# A nanobody against a DUF503 protein

The starting design was a nanobody lying across a helix and a neighbouring strand of its target, a DUF503-containing protein from Thermodesulfobacteriota. All structures and binding effects described here came from computation rather than experiment.

Target sequence: MFVGVSQILMRLPENHSLKGKRRVIHQIVDRVKNRFNVSIAEVGAHDRWQTIQLGLCKVGLNENKVQAEINKVVDFINDMNLTEIIDAEIEIISFSTRTTVYEKLSPCL

Starting nanobody: QVQLVESGGGLVQAEGSLRLSCLVSGDTFSDLSAGWYRQAPGKQREFVARITSSGSIKYADSVRGRFTISKDNSKKTLYLQMGSLQPEDTAVYYCRLGWGSKYWGQGTQVTVSS

Predicted starting complex, target first:
């Protein structure tokens, strides 16, 4: 089992209000949730008018497919042309089978 | 493991052309976006061009109309055709696979003389 986690850092250089920023975030989040089965939310830069930081995650069985799905979400956001994506950090976390909880807590046996 | 190898850099006269290639090893090339970045001495790395997995293309304003990005999924190769080169295009050029990839190529030097 794999969990992909991403933080997406974006600029909104023509924005001059927190209200305008929240409208753009709402458009992005709603369109992503309508197209993809992911969790997505604003996770930082709450007081910055021209910076958006989104977090998203995806669970799956295949590491490469989880990576590809997260990449497709970032591409989808880029293609909206609402923001300039500065970068997106992606981490894939592997989890052993459900019966290996103690092995996860003690990885060096 | 993903490996990226850039080639095609060199010394060229102003108004000249170069074609950069980035060979990618691994199974995920066609599923990921890919892009070119550059870094001039003493400057931060800057975006040049990107092609997404859906085929959408974006250029930095400084290169629009002069550079063309493309990819060949069967050869797992990303290309940057650079035309009308100017001295300010002098930099080390890097390829990157995906949006959050830690994997960069080694870089290829492009030097444009006046």
């Amino acid at each position: 089992m794999f969990v992909g986690v991403s933080q997406i850092l974006m600029r909104l250089p023509e924005n001059h209000s927190l209200k305008g920023k929240r409208r753009v975030i709402h458009q992005i989040v709603d369109r992503v949730k309508n197209r993809f089965n992911v969790s997505i939310a604003e996770v930082g830069a709450h007081d910055r008018w021209q910076t958006i930081q989104l977090g998203l995650c995806k669970v799956g069985l295949n590491e490469n497919k989880v990576q590809a799905e997260i990449n497709k979400v970032v591409d989808f956001i880029n293609d909206m042309n609402l923001t300039e994506i500065i970068d997106a950090e992606i981490e894939i976390i592997s989890f052993s089978t459900r019966t290996t909880v103690y092995e996860k807590l003690s990885p060096c046996l | 493991q993903v490996q990226l190898v850039e080639s095609g850099g060199g010394l060229v006269q102003a108004e000249g052309s170069l074609r950069l290639s980035c060979l990618v090893s691994g199974d995920t090339f066609s599923d990921l976006s890919a892009g070119w970045y550059r870094q001039a001495p003493g400057k931060q790395r800057e975006f040049v061009a990107r092609i997404t997995s859906s085929g959408s293309i974006k250029y930095a304003d400084s290169v629009r109309g002069r550079f063309t990005i493309s990819k060949d999924n069967s050869k797992k190769t990303l290309y940057l055709q650079m035309g009308s080169l100017q001295p300010e295009d002098t930099a080390v050029y890097y390829c990157r696979l995906g949006w959050g990839s830690k994997y960069w190529g080694q870089g290829t030097q492009v030097t444009v003389s006046s």

Numbering runs sequentially along each chain, without an antibody scheme. The nanobody's CDR3 set Trp99 between the helix and the strand, while Arg96 and Gly100 met the strand itself. Along the helix, CDR1 touched target Asn64, Ala68 and Asn71, and CDR2 reached target Asp75 and Asp79. Each mutation was made on the best design so far, called the baseline, and compared with it.

## The strand and the start of the helix

The first design carried Gly100→Arg in CDR3, where the glycine formed a main-chain hydrogen bond with the backbone of target Ala88. It ranked lower. The variant could not be placed reliably, but a long side chain may be hard to accommodate where two backbones come so close.

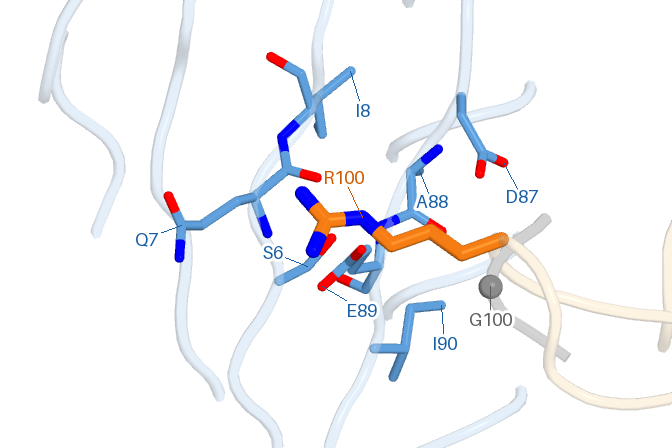
Gly100→Arg overlaid on the earlier pose near target Gln7, Asp87, Ala88, Glu89 and Ile90, with the old residue gray, the new one orange and the target blue. These views use one predicted model apiece and draw its polar contacts as dashes; some don't hold up in repeat predictions, and the text doesn't count them.

In CDR1, Thr28→Ser removed a methyl group from a residue resting on target Asn64. Predicted binding was essentially unchanged, and threonine stayed. The variant's placement was uncertain, though the result suggested that the methyl contributed little.

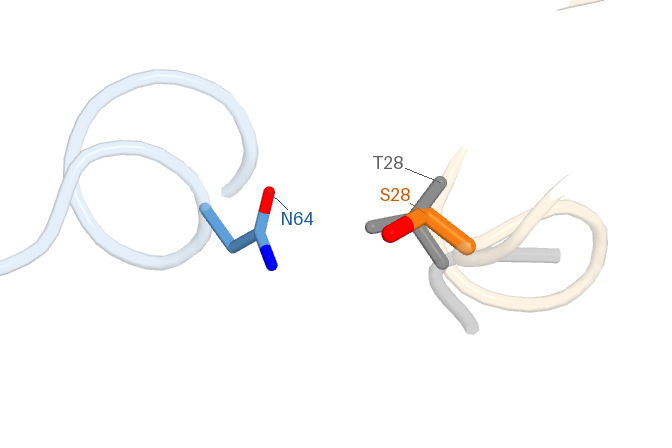
Thr28→Ser beside target Asn64.

Arg96→Ser replaced the CDR3 side chain that formed a salt bridge with target Asp87. This design ranked about level with the baseline and was not kept. It gave no dependable pose, but the bridge may have been worth little, as is common when water competes for the charges.

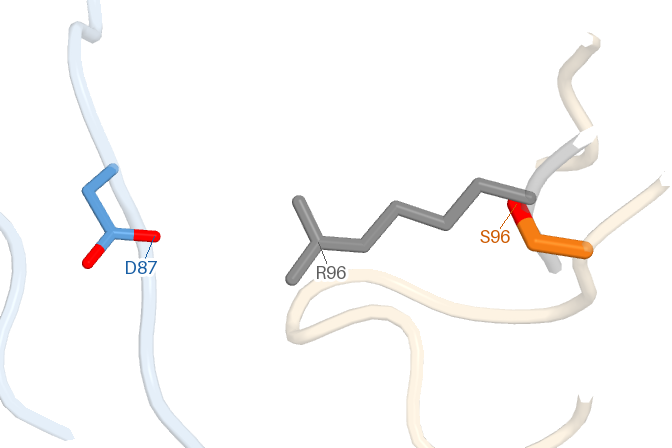
Arg96→Ser with target Asp87.

## The middle of the helix and its seam with the strand

Ser53→Pro altered a CDR2 residue that only grazed target Asp75. The design ranked better and became the baseline. Proline made the same marginal contact, so the contacts did not explain the gain; its ring may have steadied the loop in a useful shape.

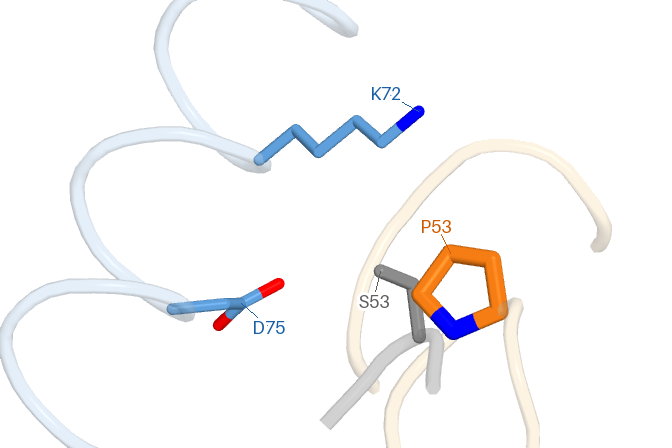
Ser53→Pro near target Lys72 and Asp75.

Gly98→Asp put a carboxylate into CDR3 where glycine had brushed target Asn71. Predicted affinity decreased sharply. No reliable pose emerged, leaving crowding, the added charge and the loss of glycine's backbone freedom as possible causes.

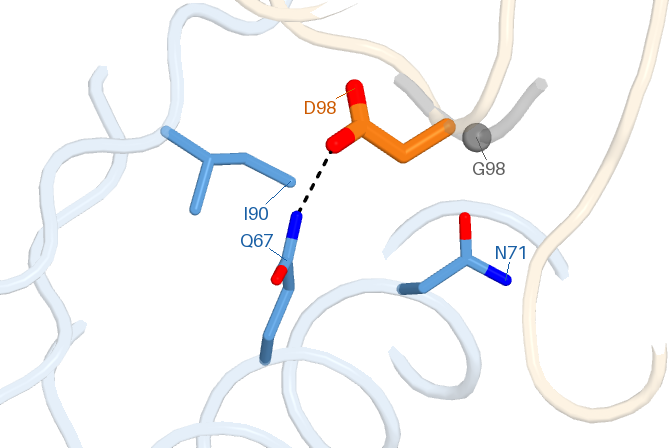
Gly98→Asp with target Gln67, Asn71 and Ile90.

Next came Trp99→Leu. The tryptophan lay against target Asn71, Val74, Asn78, Ile85 and Ala88, and hydrogen-bonded to Asp75 through its side chain and to Asn71 through its backbone. Predicted binding was greatly reduced. The variant's position was unclear, but leucine lacks both the breadth of the indole and its NH donor, and probably could not span helix and strand.

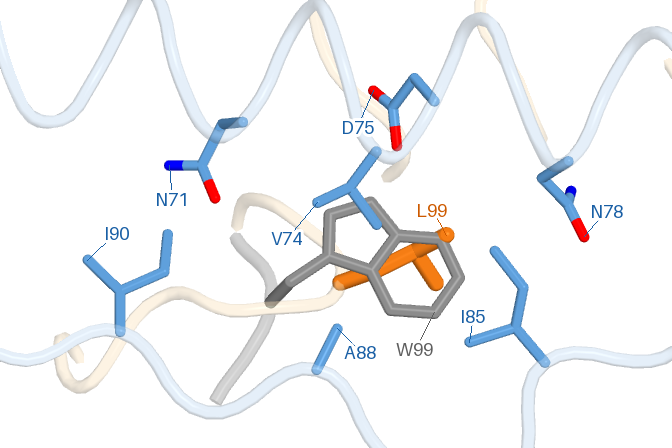
Trp99→Leu among target Asn71, Val74, Asp75, Asn78, Ile85, Ala88 and Ile90.

## Around target Asp75 and Asn78

Thr52→His exchanged a small CDR2 side chain, packed against target Asp75, for an imidazole. The design ranked worse. Histidine still lay on Asp75 and found no new partner, so the contacts offered no clear reason for the loss.

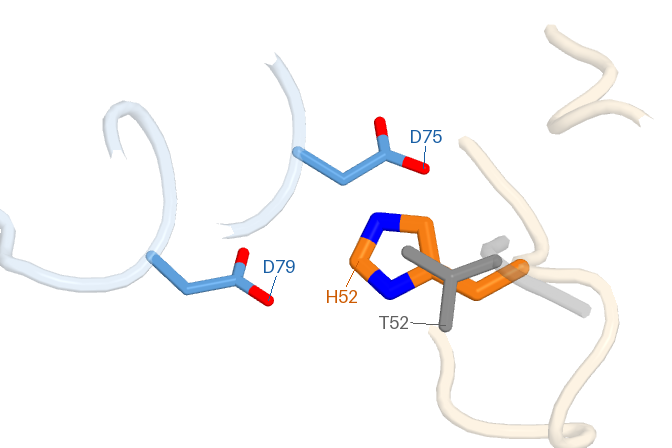
Thr52→His near target Asp75 and Asp79.

Thr52→Tyr replaced the same threonine on target Asp75 with a longer, phenolic side chain. Predicted affinity increased greatly, and the mutation joined Pro53 in the baseline. Tyrosine kept the Asp75 contact and reached target Asn78, both packing against it and hydrogen-bonding to it.

The surrounding interface adjusted too. Nanobody Ser33 gained a backbone hydrogen bond to target Asp75, nanobody Ser54 bonded to target Asp79, and Trp99 traded contact with target Asn78 for Asp87. Nanobody Thr28 and Lys58 let go of target Asn64 and Asn81, respectively. Tyrosine's reach to the next helical turn, which histidine had not achieved, probably seated the loops better.

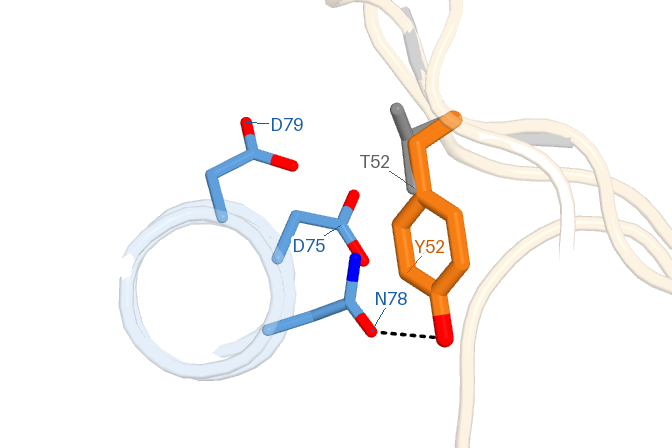
Thr52→Tyr with target Asp75, Asn78 and Asp79, the earlier nanobody overlaid on the new pose.

## The helix from target Asn64 to Asn71

Leu32→Tyr enlarged a CDR1 residue that leaned on target Asn71. This was predicted to improve binding and was carried forward. The ring covered target Ala68 as well as Asn71, suggesting that a broad, flat side chain suited the surface around the small alanine.

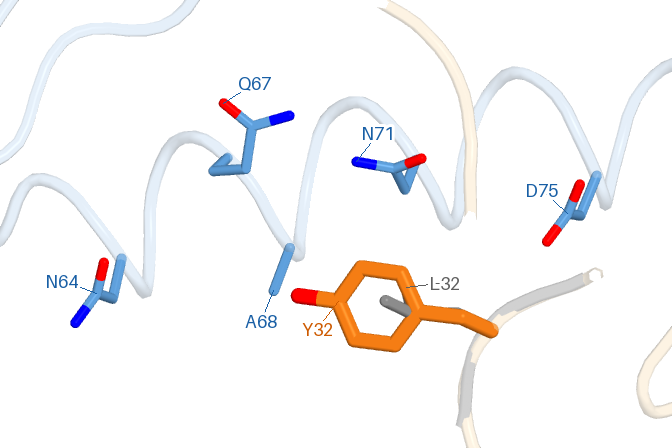
Leu32→Tyr with target Asn64, Gln67, Ala68, Asn71 and Asp75.

Gly98→Ile placed a branched hydrophobic group at the glycine that skimmed target Asn71. The design ranked far lower. Isoleucine reached target Gln67, but the nanobody shifted, and its Ser33 backbone, Tyr52 and Ser54 lost their hydrogen bonds to the helix. The added bulk seemed to buy a local contact at the expense of the wider fit.

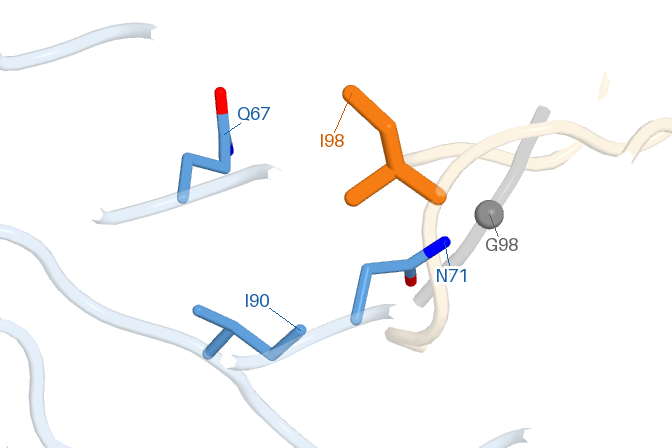
Gly98→Ile near target Gln67, Asn71 and Ile90.

At the end of CDR3, Tyr103→Gln removed a ring that had only a glancing contact with target Asn64. Predicted binding was reduced. Glutamine made no lasting contact with the target, and the bond from the nanobody's Ser33 backbone to target Asp75 disappeared. The ring may have acted indirectly, by supporting the loop.

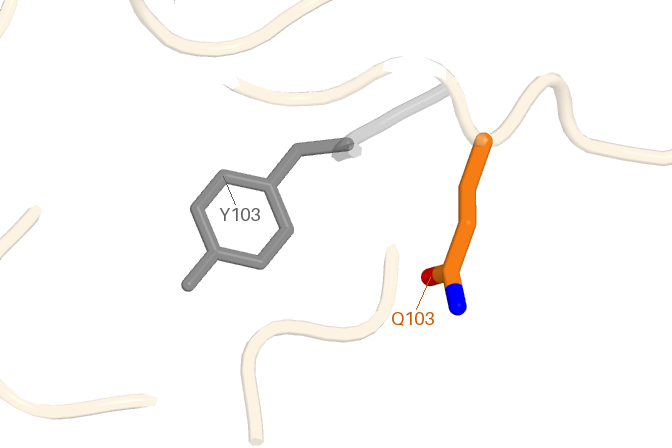
Tyr103→Gln with the earlier nanobody overlaid on the new pose and no target residue near enough to draw.

## The acidic end of the helix

Tyr52→Glu substituted an acid for the ring lying on target Asp75 and Asn78. It was predicted to impair binding severely. Glutamate still touched Asp75 and bonded to Asn78, but its charge sat close to both Asp75 and Asp79, making repulsion the likely cause. The nanobody's Ser33 backbone and Ser54 lost their bonds to those aspartates, and Trp99 came off target Asp87. New contacts from nanobody Tyr32 to target Gln67 and from nanobody Lys58 to target Asn78 apparently did not compensate.

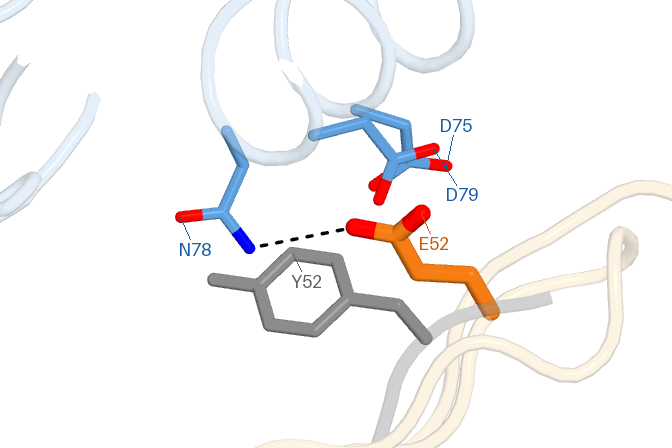
Tyr52→Glu with target Asp75, Asn78 and Asp79.

Ser54→Thr added a methyl to the CDR2 serine that hydrogen-bonded to target Asp79. The design ranked much worse. Threonine scarcely reached Asp79, and the backbone bond from nanobody Ser33 to target Asp75 was lost as well. Branching probably kept the hydroxyl from lining up with the carboxylate.

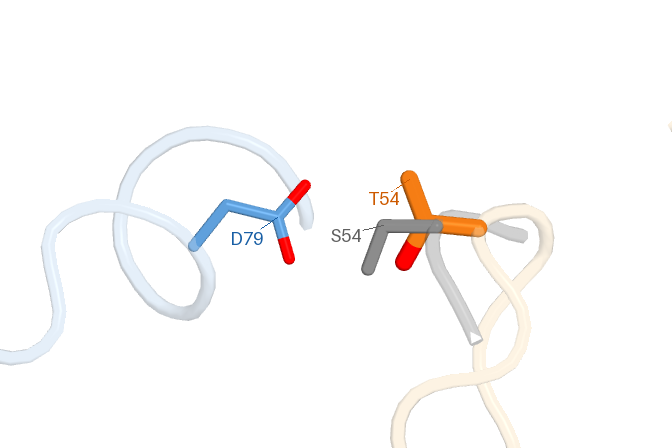
Ser54→Thr beside target Asp79.

Ser56→Gly stripped the side chain from a CDR2 residue that by now only lightly touched target Asn78 and Asp79. A large decrease in predicted affinity followed. Glycine had no persistent target contact, but so small a loss hardly explained the result; the loop may have become too flexible.

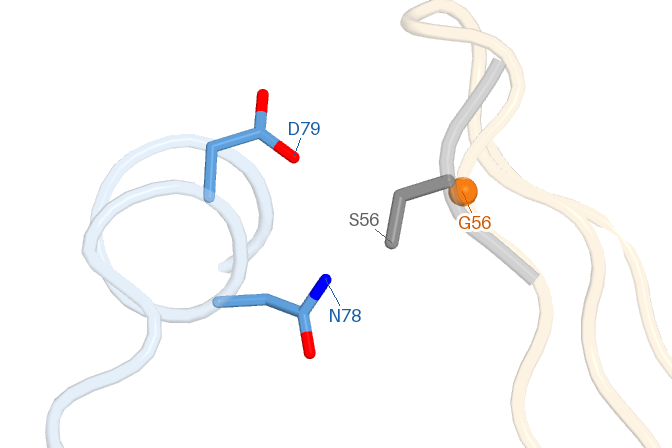
Ser56→Gly near target Asn78 and Asp79.

## The flanks of CDR3

Gly98→Arg introduced a long, positive side chain where glycine just met target Asn71. This design ranked far below the baseline. Arginine lay against target Gln67 and nanobody Lys58 bonded to target Asn81, while the nanobody's Ser33 backbone lost target Asp75. Since acidic, hydrophobic and basic replacements had all fared badly, the likely constraint was space or backbone shape rather than charge.

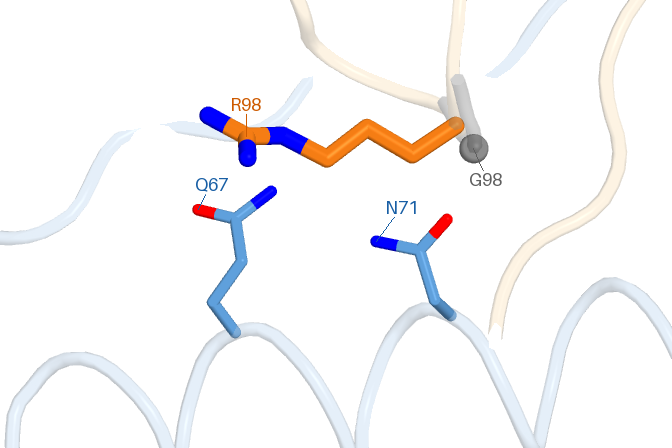
Gly98→Arg with target Gln67 and Asn71.

Tyr103→Phe took the hydroxyl off the ring that grazed target Asn64. Predicted binding stayed about the same, and tyrosine was retained. Phenylalanine, like glutamine, made no sustained target contact, so the difference between them pointed to a role for the aromatic ring within the nanobody.

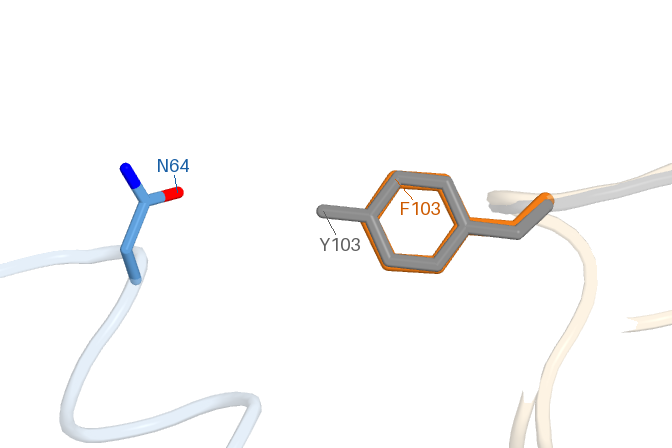
Tyr103→Phe near target Asn64.

## The interface as a whole

The best design combined Leu32→Tyr, Thr52→Tyr and Ser53→Pro. It ranked far higher than the starting nanobody, and its interface was modelled with confidence.

Final nanobody: QVQLVESGGGLVQAEGSLRLSCLVSGDTFSDYSAGWYRQAPGKQREFVARIYPSGSIKYADSVRGRFTISKDNSKKTLYLQMGSLQPEDTAVYYCRLGWGSKYWGQGTQVTVSS

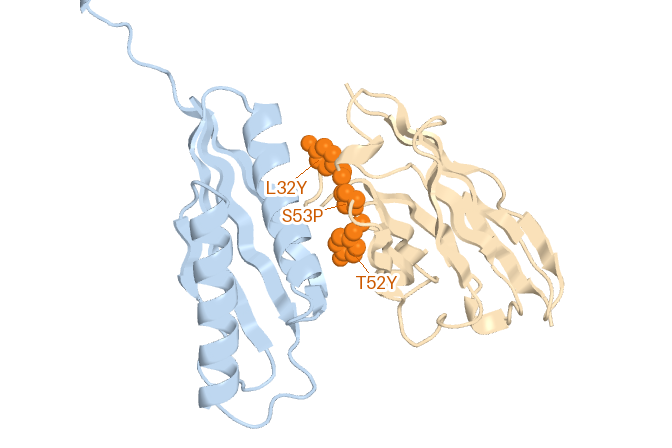
The final complex, with the target pale blue, the nanobody pale orange and the mutated side chains as orange spheres.

The predictions favored a binder that anchored Trp99 between helix and strand, flanked by glycine at 98 and by Gly100 pairing with the backbone of target Ala88. Along the helix they favored broad aromatic side chains, with Tyr32 over target Ala68 and Asn71 and Tyr52 over target Asp75 and Asn78. The target's Asp75 and Asp79 were met by small hydrogen-bond donors, Ser33 and Ser54.

Proline at binder position 53, serine at 56 and an aromatic ring at 103 were preferred despite little direct contact, perhaps for loop shape. Binder Thr28 and Arg96 each tolerated serine, while Lys102, which met target Asn64 and Gln67, went untested. The predictions disfavored a negative charge at 52 facing the aspartates, histidine at the same position, branching at 54, leucine in place of the tryptophan, and every side chain tried at 98 or 100.